Designing a nanobody against Pcc1

The target is the transcription factor Pcc1 from Cuniculiplasma: MHIDLSLSGSKETIDTFLKCASPENDGFVIMERVESEKLTIKINNVKLSSIYSLTDEFLKIFEIVEKIFEDYS

The starting nanobody, numbered sequentially along its chain, is: EVQLVESGGGLVQAGGSLRLSCAASGSISIDSIMRWYRQAPGKQRELVASISRDVMELYVDSVKGRFTISRDNAENTLYLQMNSLKPEDTAVYYCWDGDPGNPEVNYWGQGTQVTVSS

All structures and outcomes here are computed rather than measured, with each mutation's effect inferred from how a prediction rates the interface.

The first variant combines S52Y in CDR2 with G101Y in CDR3, and predicted binding is weaker than for the starting design, which remains the parent. Binder Ser52 only grazes target Leu59, and Gly101 has no consistent partner. The variant cannot be placed reliably on the target, and the effects of the two tyrosines cannot be separated.

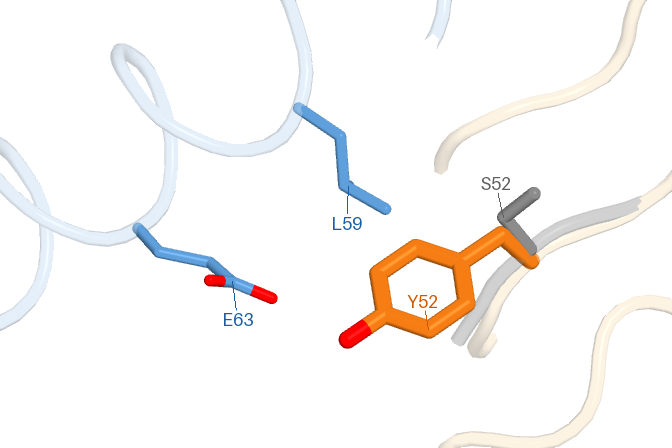
S52Y is laid onto the parent's pose, with the old side chain gray, the new one orange, and target Leu59 and Glu63 blue. Here and below, any dashes link polar atoms that lie close in one sampled model; only those that persist from model to model count as bonds in the text.

With G101L alone, the modelled interface deteriorates. The glycine has no regular contact to lose and the variant's placement is uncertain, so contacts do not explain the result. Glycine allows backbone shapes that other residues resist, and CDR3 may need that freedom.

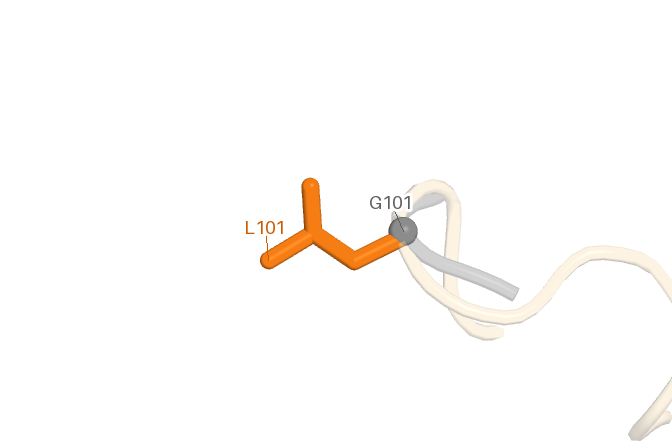
G101L is laid onto the parent's pose, with no target residue close enough to draw.

V55M, in CDR2, is predicted to destabilize the complex. Binder Val55 forms a backbone hydrogen bond with target Ser8 and rests against target Phe62, whereas the methionine variant has no dependable pose. Valine's short, β-branched side chain favors an extended backbone, which may suit this pairing with a target strand.

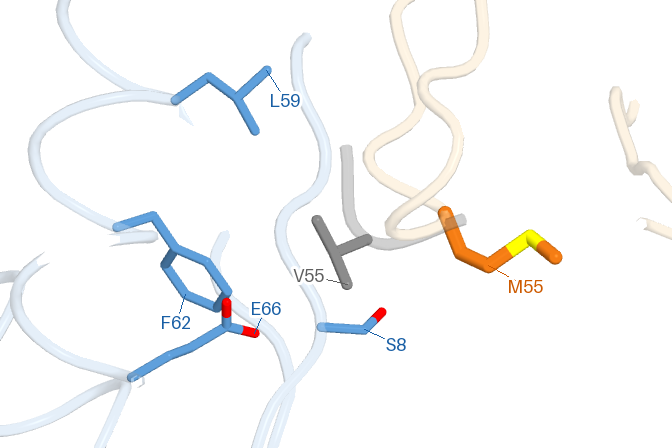
V55M is overlaid on the parent's pose near target Ser8, Leu59, Phe62 and Glu66.

The CDR2 mutation R53Y weakens predicted binding. In the parent, Arg53 lies against target Glu63 and forms salt bridges with it and with Glu66. Tyrosine brings no positive charge to this acidic stretch of helix, which may be why the variant finds no clear position.

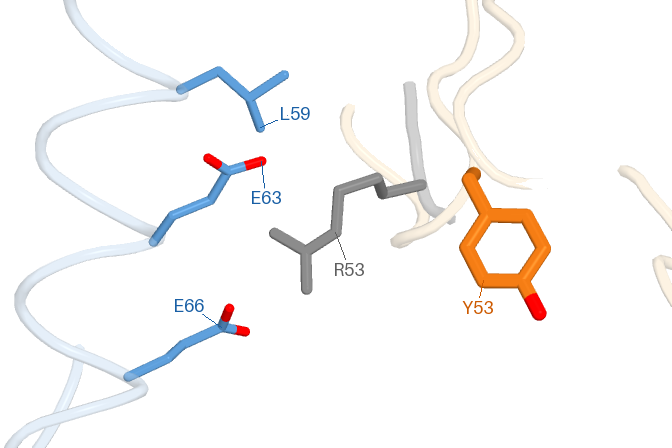
R53Y is overlaid on the parent's pose beside target Leu59, Glu63 and Glu66.

With P100R+V105I, both in CDR3, the modelled interface improves greatly, and this variant becomes the parent. Neither original residue touches the target consistently. The new Arg100 forms salt bridges with target Asp56 and Glu63 and leans on target Leu59, while Ile105 still has no steady partner. Arginine suits such a surface, since its long stem can cross a hydrophobic residue while its charged tip reaches acids. The contacts point to Arg100, although the two mutations are not tested separately.

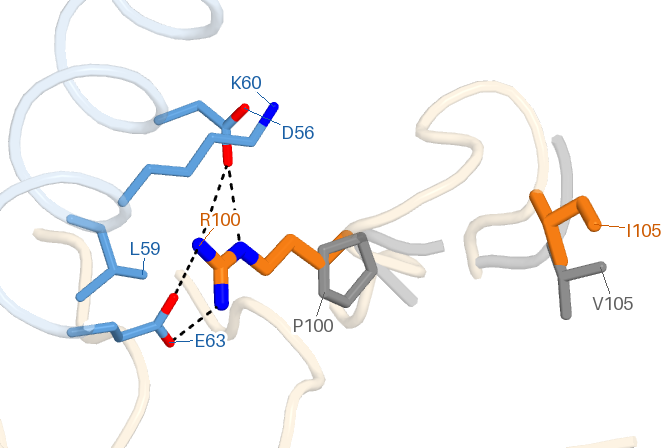
P100R+V105I is shown with target Asp56, Leu59, Lys60 and Glu63.

R100Y, made on this new parent, leaves predicted binding far weaker. It removes the charge that paired with target Asp56 and Glu63, and no reliable complex emerges. Tyrosine could in principle still cover target Leu59, so bulk alone seems insufficient here. Ile105 is still present and does not sustain the gain.

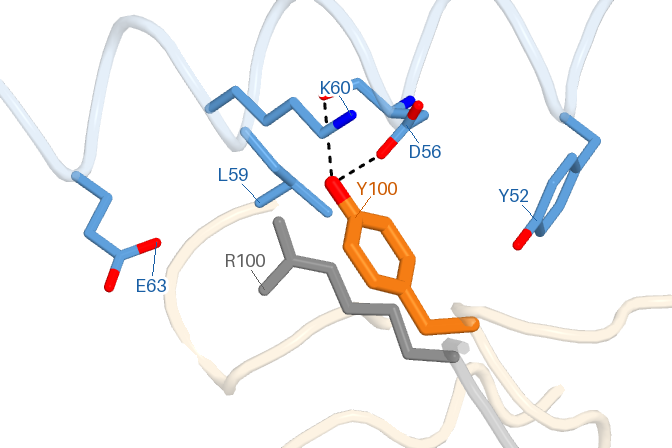
R100Y appears with target Tyr52, Asp56, Leu59, Lys60 and Glu63.

The CDR2 pair L58F+Y59F is predicted to destabilize the complex. Binder Leu58 nestles against target Ile3 and Leu5, and phenylalanine keeps those partners while adding Ile51 and Thr55. Next door, however, binder Tyr59 had a backbone hydrogen bond to target Asp4, and Phe59 merely brushes Ile3 and Asp4. That bond does not use the tyrosine hydroxyl, so its loss suggests a shifted strand. Either mutation could be responsible, and the added packing does not compensate.

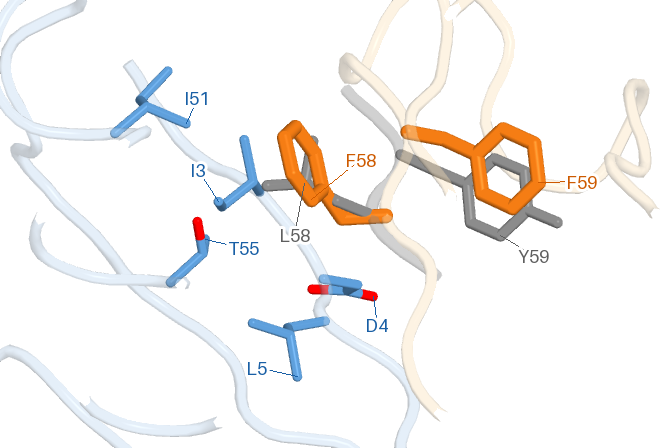
L58F+Y59F is shown with target Ile3, Asp4, Leu5, Ile51 and Thr55.

V55M returns, now on the parent carrying P100R+V105I, and the modelled interface deteriorates sharply. Valine's backbone bond to target Ser8 and its contact with Phe62 again give way to an uncertain placement. The new CDR3 contacts apparently cannot make up for a disturbance in CDR2.

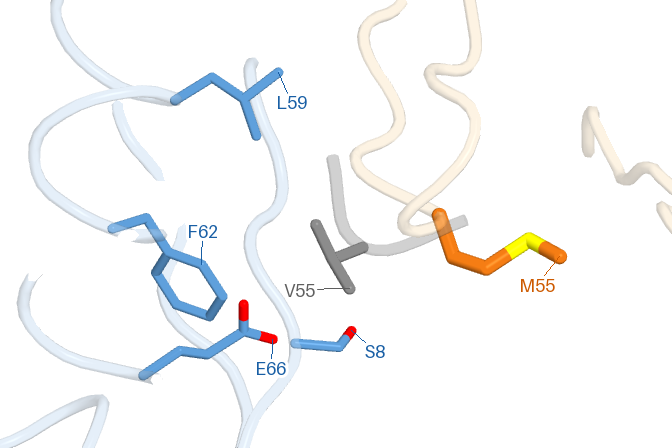
V55M is laid onto the current parent's pose by target Ser8, Leu59, Phe62 and Glu66.

With S52Y on its own, predicted binding is stronger, and the mutation is carried forward. Where serine hardly reached target Leu59, the aromatic ring now packs against it. Binder Arg53 loses its salt bridges to target Glu63 and Glu66, so covering the leucine seems to outweigh that cost. The earlier setback with S52Y+G101Y may therefore reflect G101Y or the different parent, a reason to retest mutations singly.

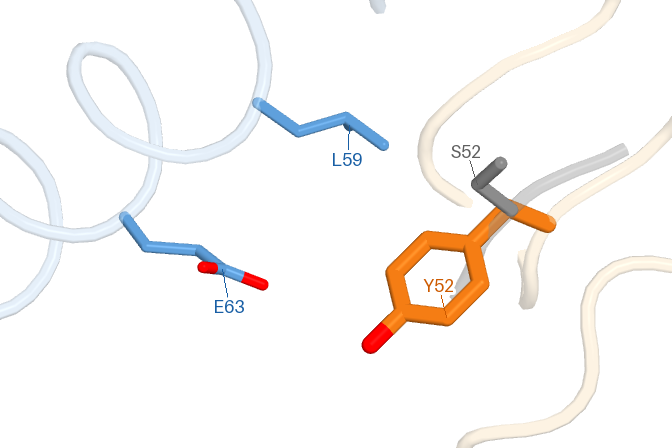
S52Y is shown next to target Leu59 and Glu63.

R100N is predicted to destabilize the complex severely. The parent's Arg100 spans target Asp56, Leu59 and Glu63, while the asparagine variant has no trustworthy pose. Asparagine is polar but short and neutral. Together with R100Y, this suggests that the position needs positive charge on a long, flexible side chain.

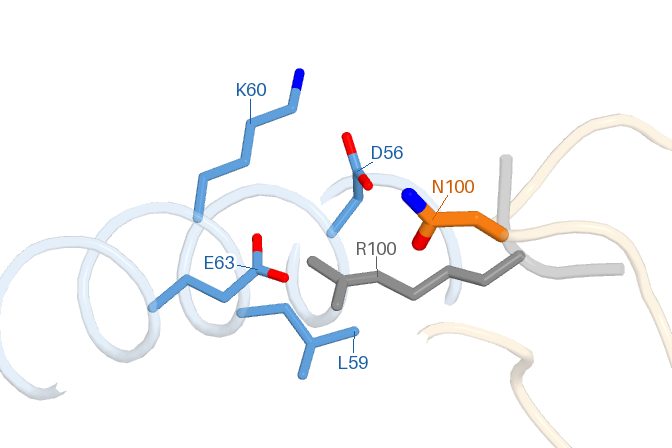
R100N is drawn with target Asp56, Leu59, Lys60 and Glu63.

In CDR1, R35W improves the modelled interface and joins the parent. Binder Arg35 both hydrogen bonded to and lay against the target's Tyr52. Tryptophan keeps only the packing, but its broad ring plausibly makes a better partner for an aromatic side chain. Elsewhere, binder Ile33 now meets target Leu59, and Arg53 regains its salt bridge to target Glu63. Binder Arg100 loses its bridge to target Asp56, and Lys64 loses both its bridge to target Asp4 and a potentially repulsive approach to target Lys42. The gain may thus involve small adjustments across the interface.

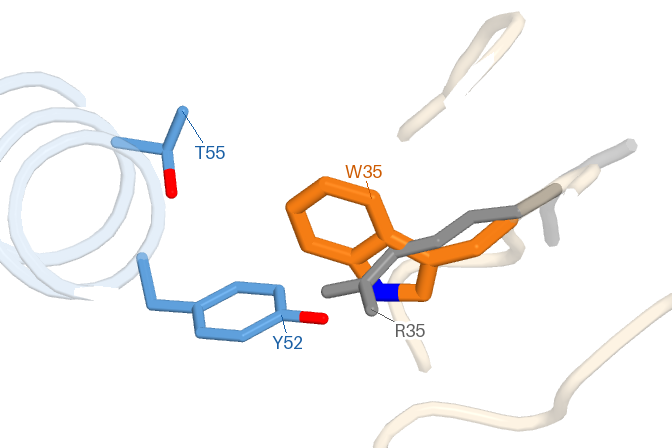
R35W is shown beside target Tyr52 and Thr55.

Predicted binding is much weaker with W35E+Y52V. Glu35 scarcely reaches the target tyrosine that tryptophan covered. The binder's own Tyr52, which in this parent contacts target Leu59 and Glu63 and hydrogen bonds to the latter, becomes a valine that meets only Leu59. Binder Ile33 and Leu47 also lose their packing on target Leu59 and Leu48, respectively. Lys64 and Arg100 of the binder gain salt bridges, which evidently do not offset the losses.

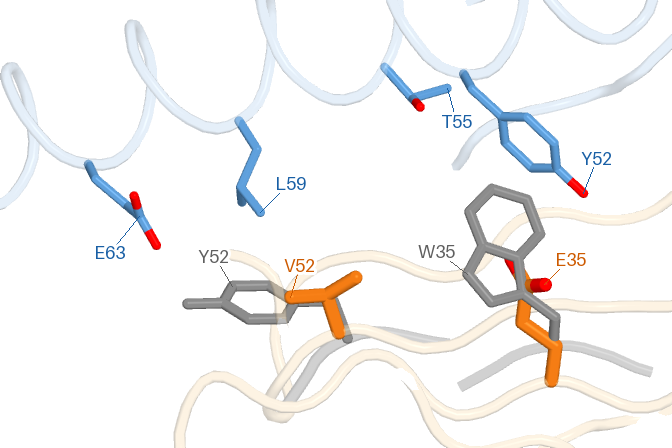
W35E+Y52V appears with target Tyr52, Thr55, Leu59 and Glu63.

When Y52V is made alone, the modelled interface deteriorates, though less than with the pair. Valine keeps target Leu59 but gives up the packing and hydrogen bond with Glu63, while binder Lys64 regains its bridge to target Asp4. Tyrosine seems useful because it serves a hydrophobic and a polar neighbor at once. The comparison also implies that W35E added damage of its own.

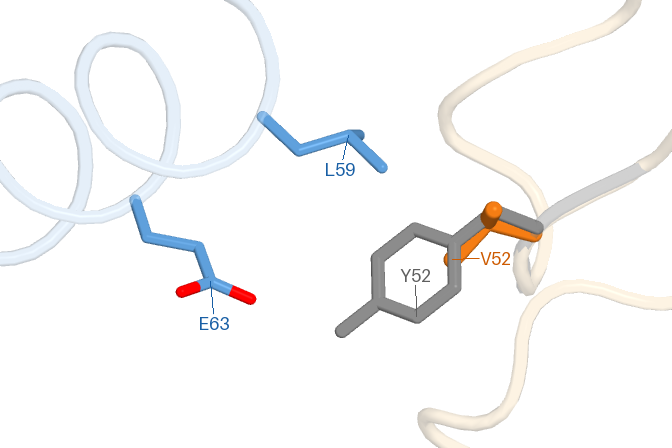
Y52V is drawn with target Leu59 and Glu63.

L58S, in CDR2, is predicted to destabilize the complex greatly. Serine is too small and polar to replace leucine against target Ile3 and Leu5, and the variant cannot be positioned with confidence. Burying these hydrophobic residues probably helps hold the paired strands together.

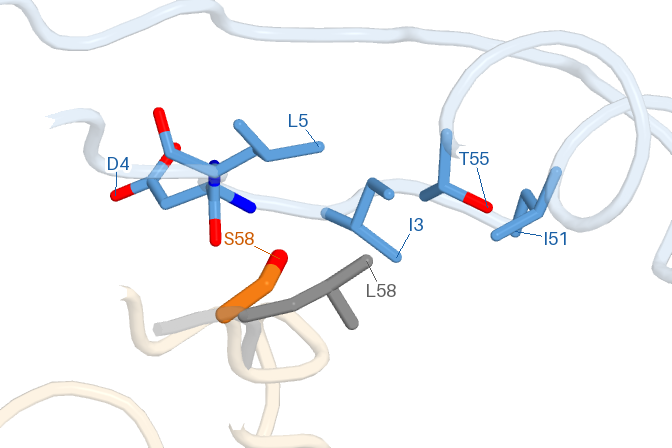
L58S is overlaid on the parent's pose among target Ile3, Asp4, Leu5, Ile51 and Thr55.

D54F, also in CDR2, leaves predicted binding essentially unchanged and is not kept. Aspartate and phenylalanine alike only skim target Ser8. Binder Lys64 and Arg100 gain salt bridges while Arg53 loses one, with no net benefit. A side chain so little engaged can apparently tolerate a large change in chemistry.

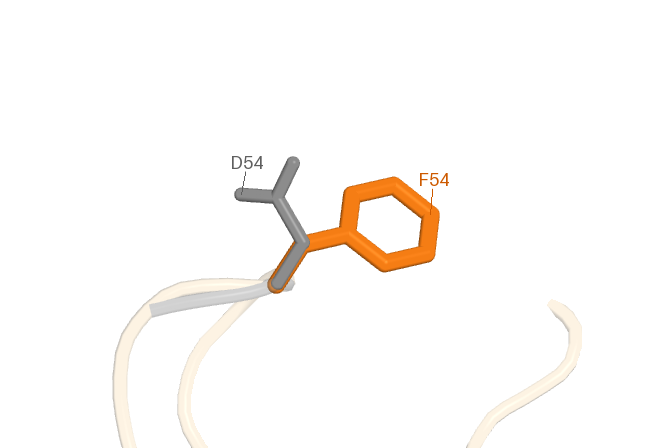
D54F is shown with no target residue near enough to draw.

With M56I in CDR2, the modelled interface deteriorates badly. Binder Met56 reaches both the target's strand, at Leu5 and Leu7, and its helix, at Thr55 and Leu59. Isoleucine is also hydrophobic, yet the variant has no settled pose. The likely difference is shape, since a flexible, unbranched chain can thread into a space that a shorter, branched one cannot fill.

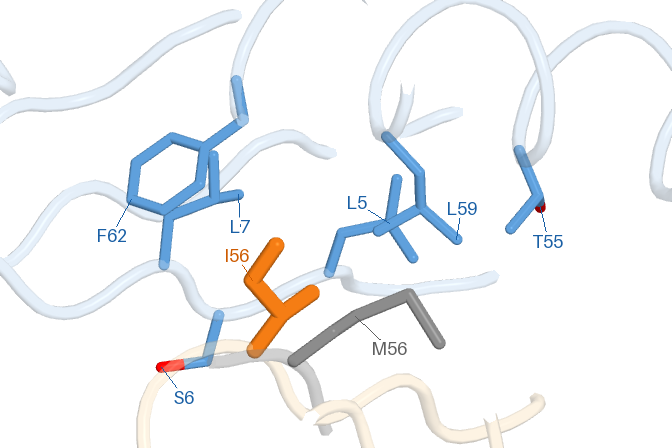
M56I is shown among target Leu5, Ser6, Leu7, Thr55, Leu59 and Phe62.

The CDR1 mutation I33L makes no appreciable difference to predicted binding, so the parent keeps isoleucine. Ile33 sits against target Leu59, whereas leucine makes only glancing contact with Thr55 and Leu59. Binder Tyr37 gains packing against target Tyr52, which may balance the loss.

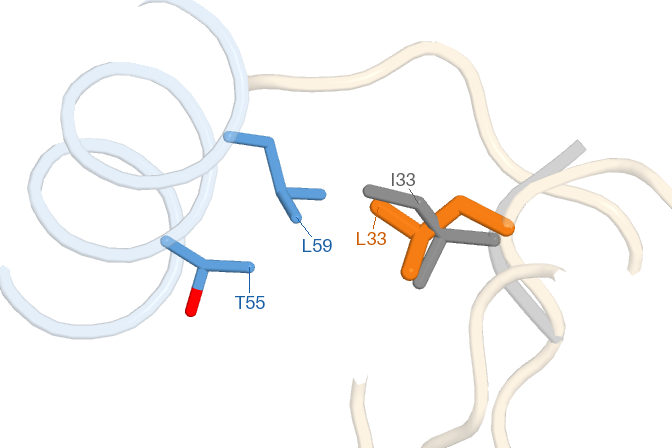
I33L appears beside target Thr55 and Leu59.

V55E makes predicted binding far weaker, and the variant's placement is unresolved. In the parent's pose, glutamate would put a charge beside target Phe62 and near the acidic Glu66. Like methionine, it also lacks the β-branching that may support valine's backbone bond to target Ser8.

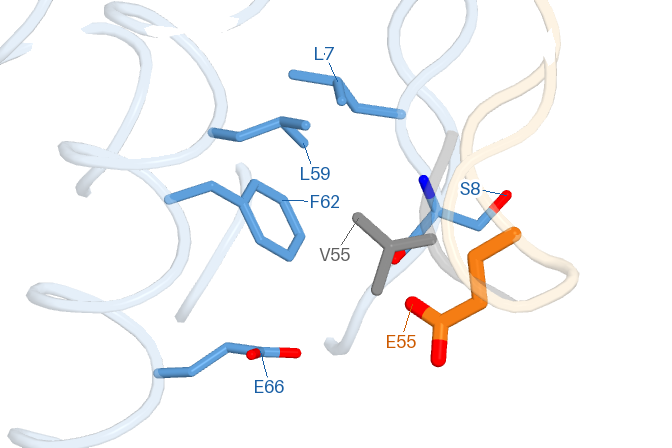
V55E is laid onto the parent's pose near target Leu7, Ser8, Leu59, Phe62 and Glu66.

The best design is R35W+S52Y+P100R+V105I, with a confidently modelled interface and much stronger predicted binding than the start. Its sequence is: EVQLVESGGGLVQAGGSLRLSCAASGSISIDSIMWWYRQAPGKQRELVASIYRDVMELYVDSVKGRFTISRDNAENTLYLQMNSLKPEDTAVYYCWDGDRGNPEINYWGQGTQVTVSS

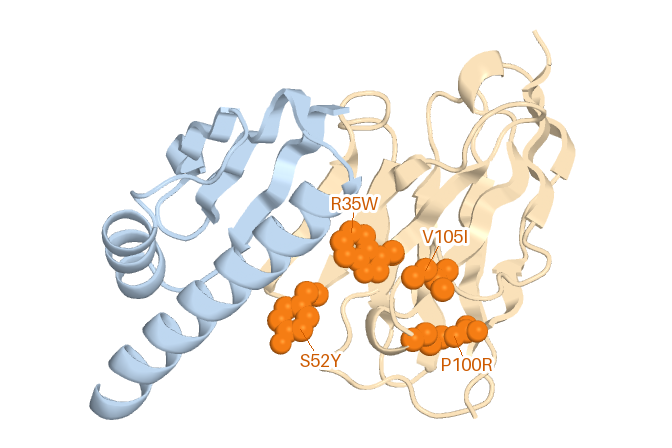
The whole final complex shows the target in pale blue and the binder in pale orange, with side chains that differ from the start as orange spheres.

The predictions favor a binder that pairs with Pcc1's first strand, through backbone hydrogen bonds from binder Val55, Glu57, Tyr59 and Asp61 to target Ser8, Ser6, Asp4 and His2. Along this stretch they prefer hydrophobic side chains of particular shapes: compact valine at 55, unbranched methionine at 56 and leucine at 58.

Against the target's helix, they favor aromatic residues, with binder Trp35 on target Tyr52 and binder Tyr52 across target Leu59 and Glu63. They also favor arginine at binder positions 53 and 100, near the helix's acids. Those salt bridges come and go, however, and Arg100 has no steady contact in the final model, so its case rests on the earlier variants.

Binder positions 33 and 54 tolerate the mutations tried. The predictions argue against replacing either arginine with a neutral residue, shrinking the aromatics, putting bulk at Gly101, or altering the shape or polarity of the hydrophobic residues at 55, 56 and 58.